Reshaping an antibody interface against an acyl-CoA thioesterase

The target was this acyl-CoA thioesterase sequence from Holophagaceae: MTPPLTAVVTLEVPFHDVDSMGIVWHGHYLKYFEIARTALLRRVGMDLAEMNASGCVWPVVTCDVKYLRPLRYGQVFRVEATLQDYDCRLKIAYAISDPASGERLTRATTVQFPVDATTGETRYETPAGLVEAIERARA

The starting binder was an antibody Fv: VH: QVQLQESGPGLVKPSQTLSLTCSFSGFSLSARIMPVGWIRQPSGKGLEWLAHIFPLDITYYNPSLKSRLTISKDTSKNQVSLKITSVTAADTAVYFCARGRDSDPGLDSWGQGTLVTVSS VL: DIQMTQSTSSLSASVGDRVTITCRASQSINSYLNWYQQKPGKAVKLLIYWASNLESGVPSRFSGSGSGTDYTLTISSLQQEDFATYFCQQDKSLPLTFGQGTKLEIK

Modelled complex:
Amino acid sequence: MTPPLTAVVTLEVPFHDVDSMGIVWHGHYLKYFEIARTALLRRVGMDLAEMNASGCVWPVVTCDVKYLRPLRYGQVFRVEATLQDYDCRLKIAYAISDPASGERLTRATTVQFPVDATTGETRYETPAGLVEAIERARA
Amino acid sequence: QVQLQESGPGLVKPSQTLSLTCSFSGFSLSARIMPVGWIRQPSGKGLEWLAHIFPLDITYYNPSLKSRLTISKDTSKNQVSLKITSVTAADTAVYFCARGRDSDPGLDSWGQGTLVTVSS
Amino acid sequence: DIQMTQSTSSLSASVGDRVTITCRASQSINSYLNWYQQKPGKAVKLLIYWASNLESGVPSRFSGSGSGTDYTLTISSLQQEDFATYFCQQDKSLPLTFGQGTKLEIK
């Protein structure tokens, strides 16, 4: 049983991200997930330039977030991204936690579909090159 | 349209407490509270951030003045106040209040400023 | 504390000129930078937030750019009303800090 690919980043809330209530605005969480997703894809030797060279773009088509406890200015937090599915899409789960206590603060899921960069049509299979790279990283 | 107006004593003697008030129109502190900051500018010099207050009385202070500063709000009067204790000539400046906003950064509404002079 | 440095304290320029004002942070601020305009007797005005976003109601001749430690405000064709002092300000970390200002004067 091969464990799923994971990447972890540790971030700190900048003052910029704080909304009028004094907590991180819910939209800024998407950029925290993107940082962790980028770290995850780099583990397979894939960055945006390499993914684009495959002839596909990978729009996020769904994002589901549950905000369990807020983040505040200066708070240090872990973002863990886990690759859940790569058969015909990229499904990635995210967990935000307190590094010291391990308390879960946020959970999320994104789904990306491969879209042909030339025709704009959704492909129904993940490119074989990406699948092979993921399988090598998991081995 | 949001408008902010500072008021203060004009002249304060050294060692006294400086009290400033920021009054709002077009925005209610009791309904949807936006963050409010205080900034000062000594004559011919740059801007210095002093303090911020957020809803639920979450406050932040410039560490260089923290022991001397108190920021507070009075939602019934739609006002935010700043006190600076033990003033010296170095506290002579124009004092501004300014409002932050919901999701975007930046202080998007500023008062005109009020001059405070510390002199014996 | 993050120091913000505007290396030029005063610039002289004519109406119609292209002007660039620079701002350097003592450490990377990840584009968490705002630009403000100050005129005597008037309220300070937010021009640019998040390094490059134009505030509503600000003329399109103003633009911001930069990343990391180095940022610029550009006015593509100066107008009479643009003669003012311009401040950068970082909002990555407290204390919030401003550059010392660049005064733009009529040549």
């Amino acid at each position: 049983m091969t464990p799923p690919l994971t990447a972890v980043v540790t971030l700190e809330v900048p003052f910029h991200d704080v909304d009028s209530m004094g907590i991180v605005w819910h939209g800024h969480y998407l950029k925290y997930f993107e940082i962790a997703r980028t770290a995850l894809l780099r583990r397979v030797g894939m960055d945006l330039a390499e993914m684009n060279a495959s002839g596909c773009v990978w729009p996020v088509v769904t994002c589901d977030v549950k905000y369990l406890r807020p983040l505040r200015y200066g708070q240090v937090f872990r973002v863990e991204a886990t690759l859940q599915d790569y058969d015909c899409r990229l499904k990635i789960a995210y967990a935000i936690s307190d590094p010291a206590s391990g308390e879960r603060l946020t959970r999320a899921t994104t789904v990306q579909f491969p879209v042909d960069a030339t025709t704009g049509e959704t492909r129904y299979e993940t490119p074989a090159g990406l699948v092979e790279a993921i399988e090598r990283a998991r081995a | 349209q949001v408008q902010l107006q500072e008021s203060g004593p004009g002249l304060v003697k050294p060692s006294q407490t400086l009290s400033l008030t920021c009054s709002f129109s077009g925005f209610s502190l009791s309904a949807r509270i936006m963050p409010v900051g205080w900034i000062r500018q000594p004559s011919g010099k740059g801007l210095e951030w002093l303090a911020h207050i957020f809803p639920l009385d979450i406050t932040y202070y410039n560490p260089s003045l923290k022991s001397r500063l108190t920021i507070s709000k009075d939602t019934s009067k739609n006002q935010v106040s700043l006190k600076i204790t033990s003033v010296t000539a170095a506290d002579t400046a124009v004092y501004f209040c300014a409002r932050g906003r919901d999701s975007d950064p930046g202080l998007d509404s500023w008062g005109q400023g009020t001059l405070v002079t510390v002199s014996s | 504390d993050i120091q913000m440095t505007q290396s030029t304290s005063s610039l002289s320029a004519s109406v119609g000129d292209r002007v660039t004002i620079t701002c350097r942070a003592s450490q990377s601020i990840n584009s968490y930078l705002n630009w403000y305009q100050q005129k005597p007797g008037k309220a300070v005005k937010l021009l640019i937030y998040w390094a490059s976003n134009l505030e509503s109601g600000v003329p399109s001749r103003f633009s911001g750019s930069g990343s990391g430690t180095d940022y610029t405000l550009t006015i593509s064709s100066l107008q009479q009303e643009d003669f003012a002092t311009y401040f950068c300000q970082q909002d990555k970390s407290l204390p919030l800090t401003f550059g010392q200002g660049t005064k733009l004067e009529i040549k």

The site centered on target residues P14 to W25, where helical F15 and H16 led into a loop carrying D19, S20 and M21. Target H28, K31, R72 and Y73 completed it. All structures and effects described here came from computational prediction, not measurement. Binder residues are marked VH or VL and numbered sequentially along each chain, and the parent is the best design at each step.

1. The first candidate changed VH S to F at position 103, VH P to N at position 105 and VL L to S at position 94. The old residues touched target W25, H16 and the F15/Y73 pair, respectively. Predicted affinity fell, and no reliable binding pose emerged. Removing leucine from two aromatic rings may have contributed.

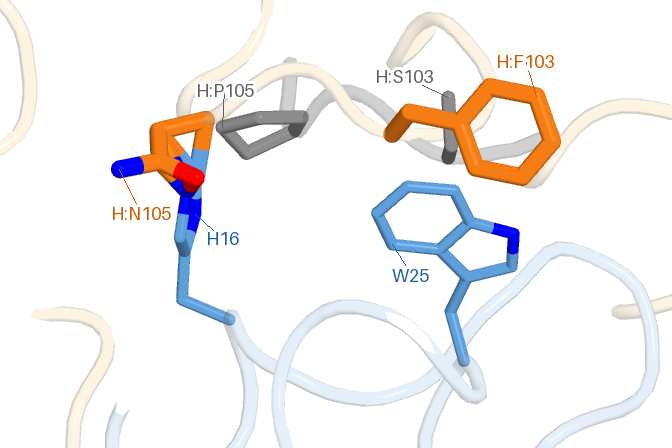
VH P105N and S103F are shown near target H16 and W25, with old side chains gray, new ones orange and target residues blue. These views use one predicted model apiece and draw its polar contacts as dashes; the text counts only contacts that most of the models share.

2. VH D to S at position 102 was paired with VL K to Y at position 92. The aspartate had hydrogen-bonded to target S20, and the lysine's backbone to target F15. The pair was computed to be unfavorable. The complex was too uncertain to show why.

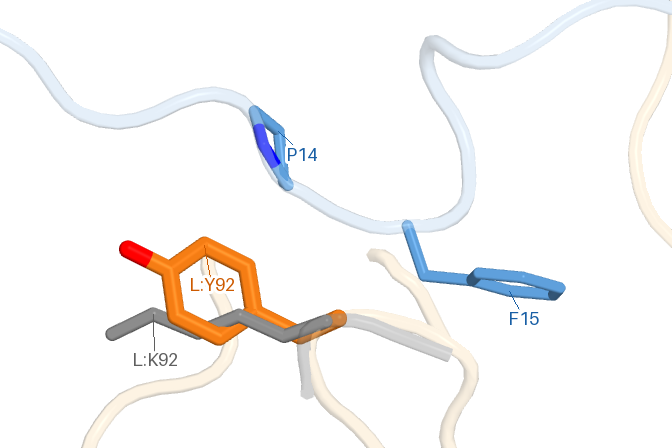
VL K92Y is shown beside target P14 and F15.

3. Next came VH P to I at position 55, VH D to I at position 102 and VL Y to L at position 32. Both VH residues had contacted target S20, while the tyrosine touched target P14 and H16 and hydrogen-bonded to K31. The substitutions were predicted to weaken binding. No dependable pose was found, though leucine could not have kept the tyrosine's side-chain hydrogen bond.

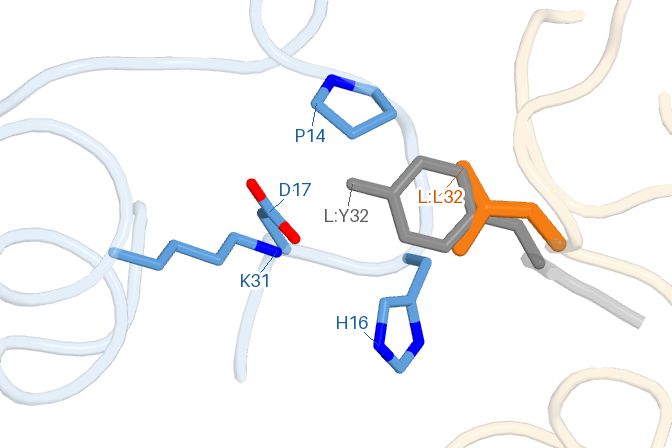
VL Y32L appears with target P14, H16, D17 and K31.

4. This candidate combined VH Y to P at position 60, VL K to Q at position 92 and VL S to G at position 93. The tyrosine had rested against target F15 and Y73, the lysine's backbone bonded to F15, and the serine grazed Y73. The combination was expected to reduce affinity, and its placement was uncertain. Proline and glycine may have disturbed the binding loops.

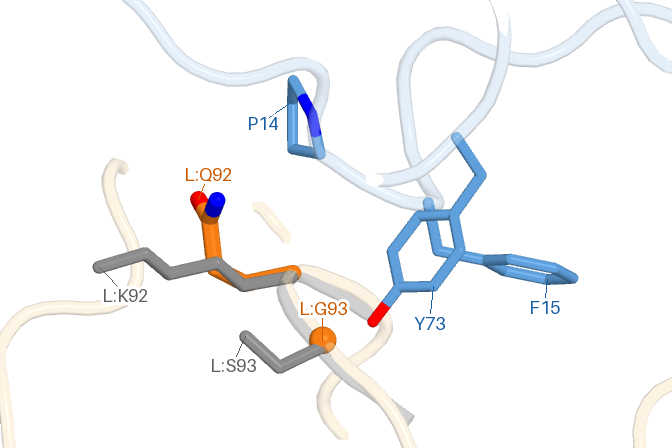
VL K92Q and S93G are overlaid on the parent's pose near target P14, F15 and Y73.

5. VH R to G at position 101 came with VH P to A at position 105 and VL L to V at position 94. The arginine had brushed target D19 and S20, the proline met H16, and the leucine met F15 and Y73. Predicted affinity was essentially unchanged, so the starting design remained the parent. VH A105 touched target F15 and made backbone hydrogen bonds with H16 and V18, while VL V94 kept the leucine's contacts. The extra bonds brought no evident net benefit.

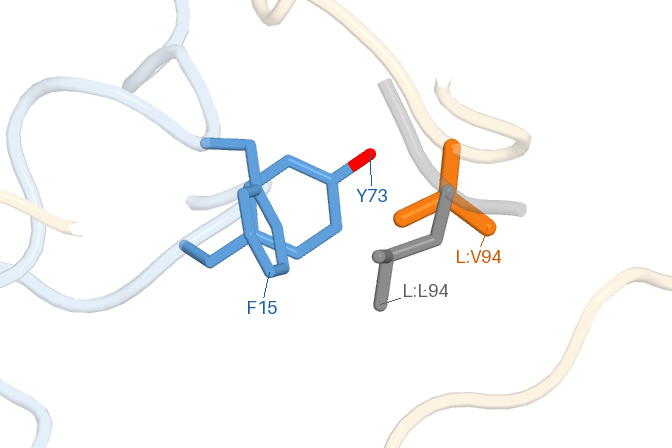
VL L94V is drawn with target F15 and Y73.

6. Three VH substitutions followed: P to A at position 55, L to N at position 56 and S to V at position 103. The proline had touched target S20 and M21, the serine touched W25, and the leucine had no consistent partner. Predicted affinity rose sharply, and this candidate became the parent. VH A55 formed a backbone hydrogen bond with target S20, VH N56 bonded to the backbone of target M21, and both lay against that methionine. VH V103 stayed on target W25. Unlike proline, alanine has a backbone NH, and asparagine adds a polar amide, so better pairing with the target loop was a plausible reason for the joint gain.

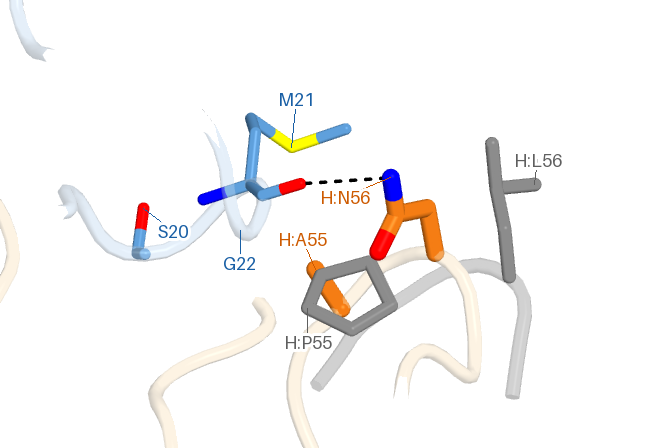
VH P55A and L56N appear beside target S20, M21 and G22.

7. Also in VH, M to Q at position 34 joined F to Q at position 54 and N to R at position 56. The methionine had grazed target S20, the phenylalanine covered F15, V18, D19, S20 and G22, and the asparagine bonded to M21. This set was computed to be strongly unfavorable. VH Q54 made only glancing contacts, and VH R56 still touched target M21 but lacked the hydrogen bond. Both losses probably loosened the hold on the loop.

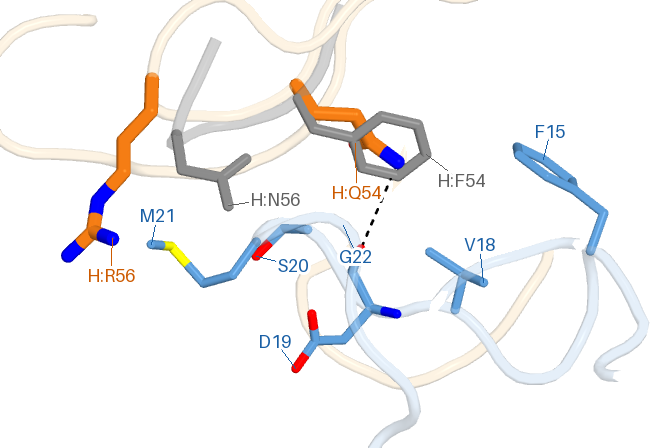
VH F54Q and N56R are shown with target F15 and V18 through G22.

8. VH V to E at position 103 was tried with VL L to P at position 94. The valine had leaned on target W25, while the leucine touched target F15 and Y73 and made a backbone hydrogen bond to the latter. Binding was predicted to weaken greatly, with no trustworthy pose. A charge beside tryptophan or proline's missing NH could have been responsible.

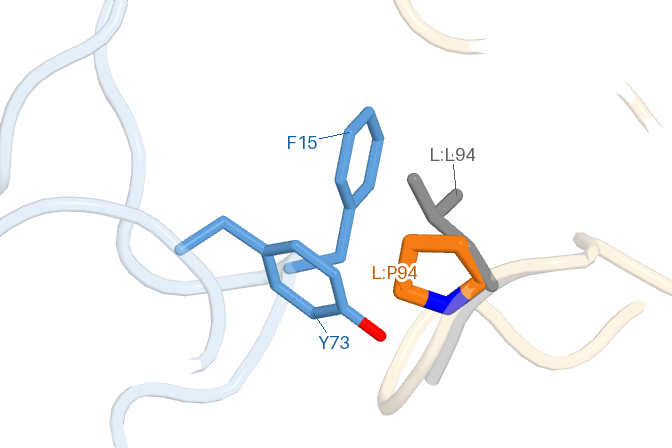
VL L94P is overlaid on the parent's pose beside target F15 and Y73.

9. The next candidate carried VH I to W at position 58, VH D to E at position 102 and VL D to T at position 91. The isoleucine had touched target G22, the VH aspartate bonded to target S20 close to negatively charged D19, and the VL aspartate contacted target H16. The substitutions were expected to enhance affinity and were carried forward. VH W58 lay against target R72, while VH E102 and VL T91 kept the backbone bonds. Tryptophan's broad ring suits arginine, and the longer glutamate may have eased repulsion from target D19, but neither effect was isolated.

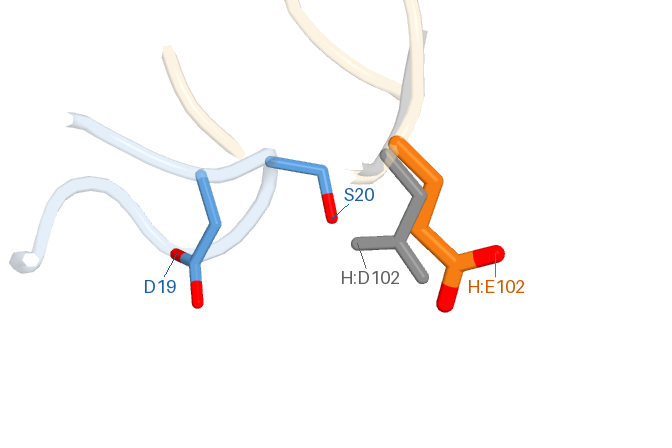
VH D102E is drawn near target D19 and S20.

10. VH F to V at position 54 was combined with VH Y to F at position 60 and VL L to D at position 96. The phenylalanine had spanned target F15 and the adjoining loop, the tyrosine met Y73, and the leucine met F15. Predicted affinity fell steeply, and the antibody could not be placed reliably. Less nonpolar surface and a new charge around target F15 were likely causes.

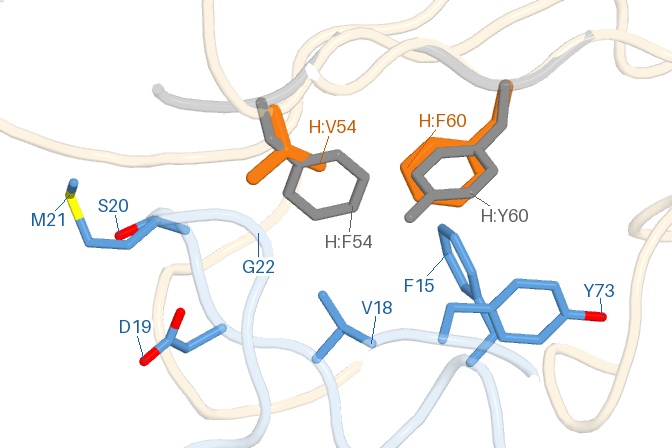
VH F54V and Y60F are overlaid on the parent's pose with target F15, V18 through G22, and Y73.

11. This candidate changed VH F to N at position 54, Y to V at position 60 and R to Y at position 101. The first two residues had covered target F15, the loop and Y73, while the arginine only skimmed S20. The changes were expected to reduce affinity substantially. Without a credible pose, the loss of two contacting rings was only a possible explanation.

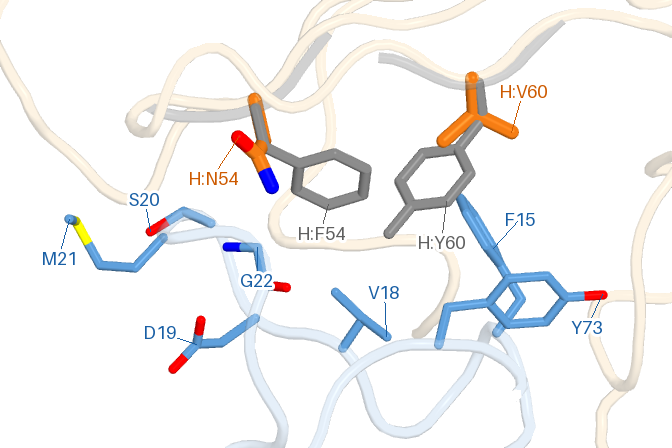
VH F54N and Y60V are superimposed on the parent's pose near target F15, V18 through G22, and Y73.

12. VH F to L at position 54 accompanied VH D to T at position 104 and VL L to I at position 94. The phenylalanine had lain across target F15 and the loop, the aspartate touched H16, and the leucine touched F15 and Y73. The result was computed to be highly unfavorable. VL I94 preserved its contacts, but VH L54 merely brushed the loop and VH T104 had no steady partner. Leucine seemed unable to match the ring's coverage, although the lost target H16 contact may also have mattered.

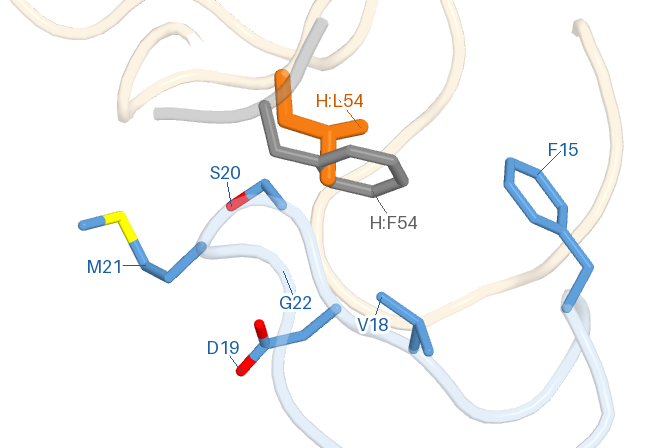
VH F54L appears with target F15 and V18 through G22.

13. VH P to S at position 105 was paired with VL A to T at position 51. The proline had touched target F15 and H16, while the alanine made no lasting contact. The pair was predicted to strengthen binding and became part of the parent. VH S105 rested against target H16 and added a backbone hydrogen bond to it, whereas VL T51 stayed off the target. That bond may have helped, though candidate 5 had gained a similar one without a net improvement.

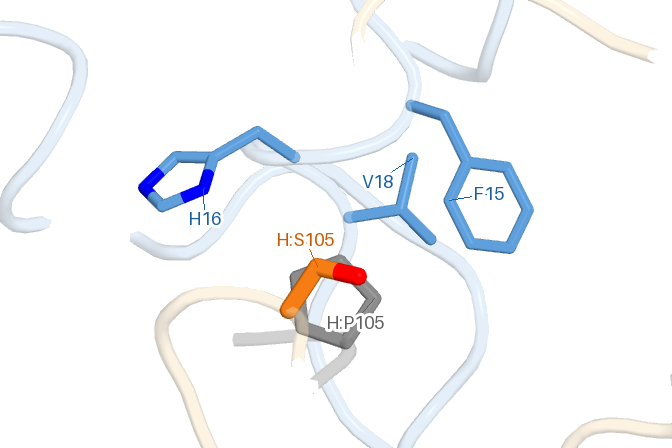
VH P105S is shown beside target F15, H16 and V18.

14. VH P to V at position 35 came with VL Y to T at position 32 and VL L to Y at position 94. The proline had contacted target S20, the tyrosine P14 and H16, and the leucine F15 and Y73. Predicted affinity dropped markedly, and the pose was unresolved. Threonine may have left a gap while the new tyrosine crowded its neighbors.

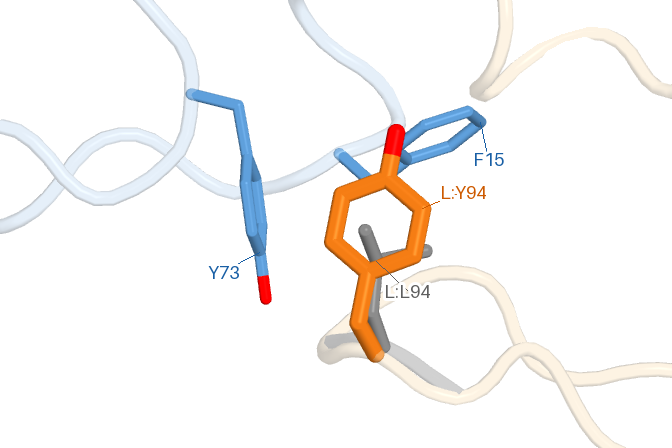
VL L94Y is overlaid on the parent's pose near target F15 and Y73.

15. VH D to Q at position 104 joined VH S to P at position 105 and VL K to D at position 92. The aspartate had touched target H16 and hydrogen-bonded to H28, while the serine and lysine made backbone bonds to target H16 and F15, respectively. The set was computed to be unfavorable. VL D92 kept its bond, but VH Q104 lost steady contact and VH P105 touched target F15 and H16 without bonding. The two missing hydrogen bonds offered a plausible explanation.

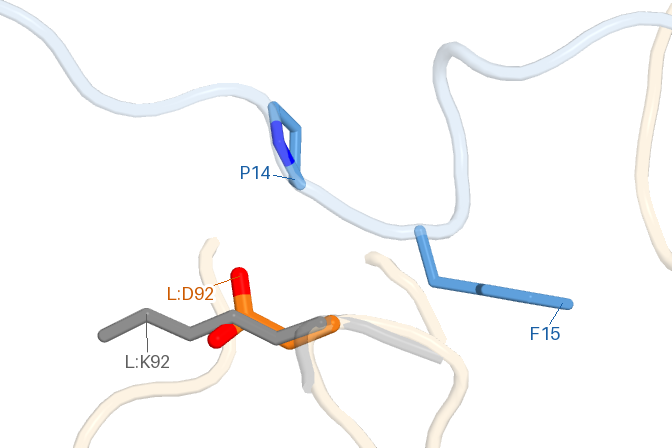
VL K92D is drawn with target P14 and F15.

Candidate 13 was the best overall, with much higher predicted affinity than the start and a moderately confident modelled interface. It carried VH A55, N56, W58, E102, V103 and S105, plus VL T51 and T91: VH: QVQLQESGPGLVKPSQTLSLTCSFSGFSLSARIMPVGWIRQPSGKGLEWLAHIFANDWTYYNPSLKSRLTISKDTSKNQVSLKITSVTAADTAVYFCARGREVDSGLDSWGQGTLVTVSS VL: DIQMTQSTSSLSASVGDRVTITCRASQSINSYLNWYQQKPGKAVKLLIYWTSNLESGVPSRFSGSGSGTDYTLTISSLQQEDFATYFCQQTKSLPLTFGQGTKLEIK

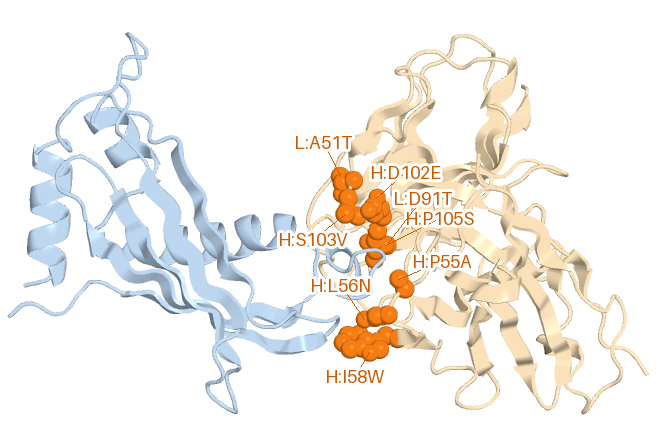
The final complex shows the target in pale blue and the binder in pale orange, with side chains that differ from the start as orange spheres.

For this target, the predictions favored aromatic and aliphatic cover around F15 and Y73, supplied by VH H52, F54 and Y60 and by VL L94 and L96. They also favored hydrogen bonds to the target backbone, from small residues at VH 55 and 105, asparagine at VH 56, and the backbones of VH 102 and VL 91 and 92. Around these, the preferred design placed VH W58 on target R72, VH V103 on target W25, and VH D104 and the rings of VL Y32 and W50 on target H16.

Because substitutions always came in groups, preferences at single positions remained inferences. The most consistent warning concerned VH F54, since every candidate that replaced it lost substantial predicted affinity. The predictions also disfavored combinations that shrank VL Y32, replaced VH Y60 or D104, or put charges at the nonpolar contacts made by VH 103 and VL 96.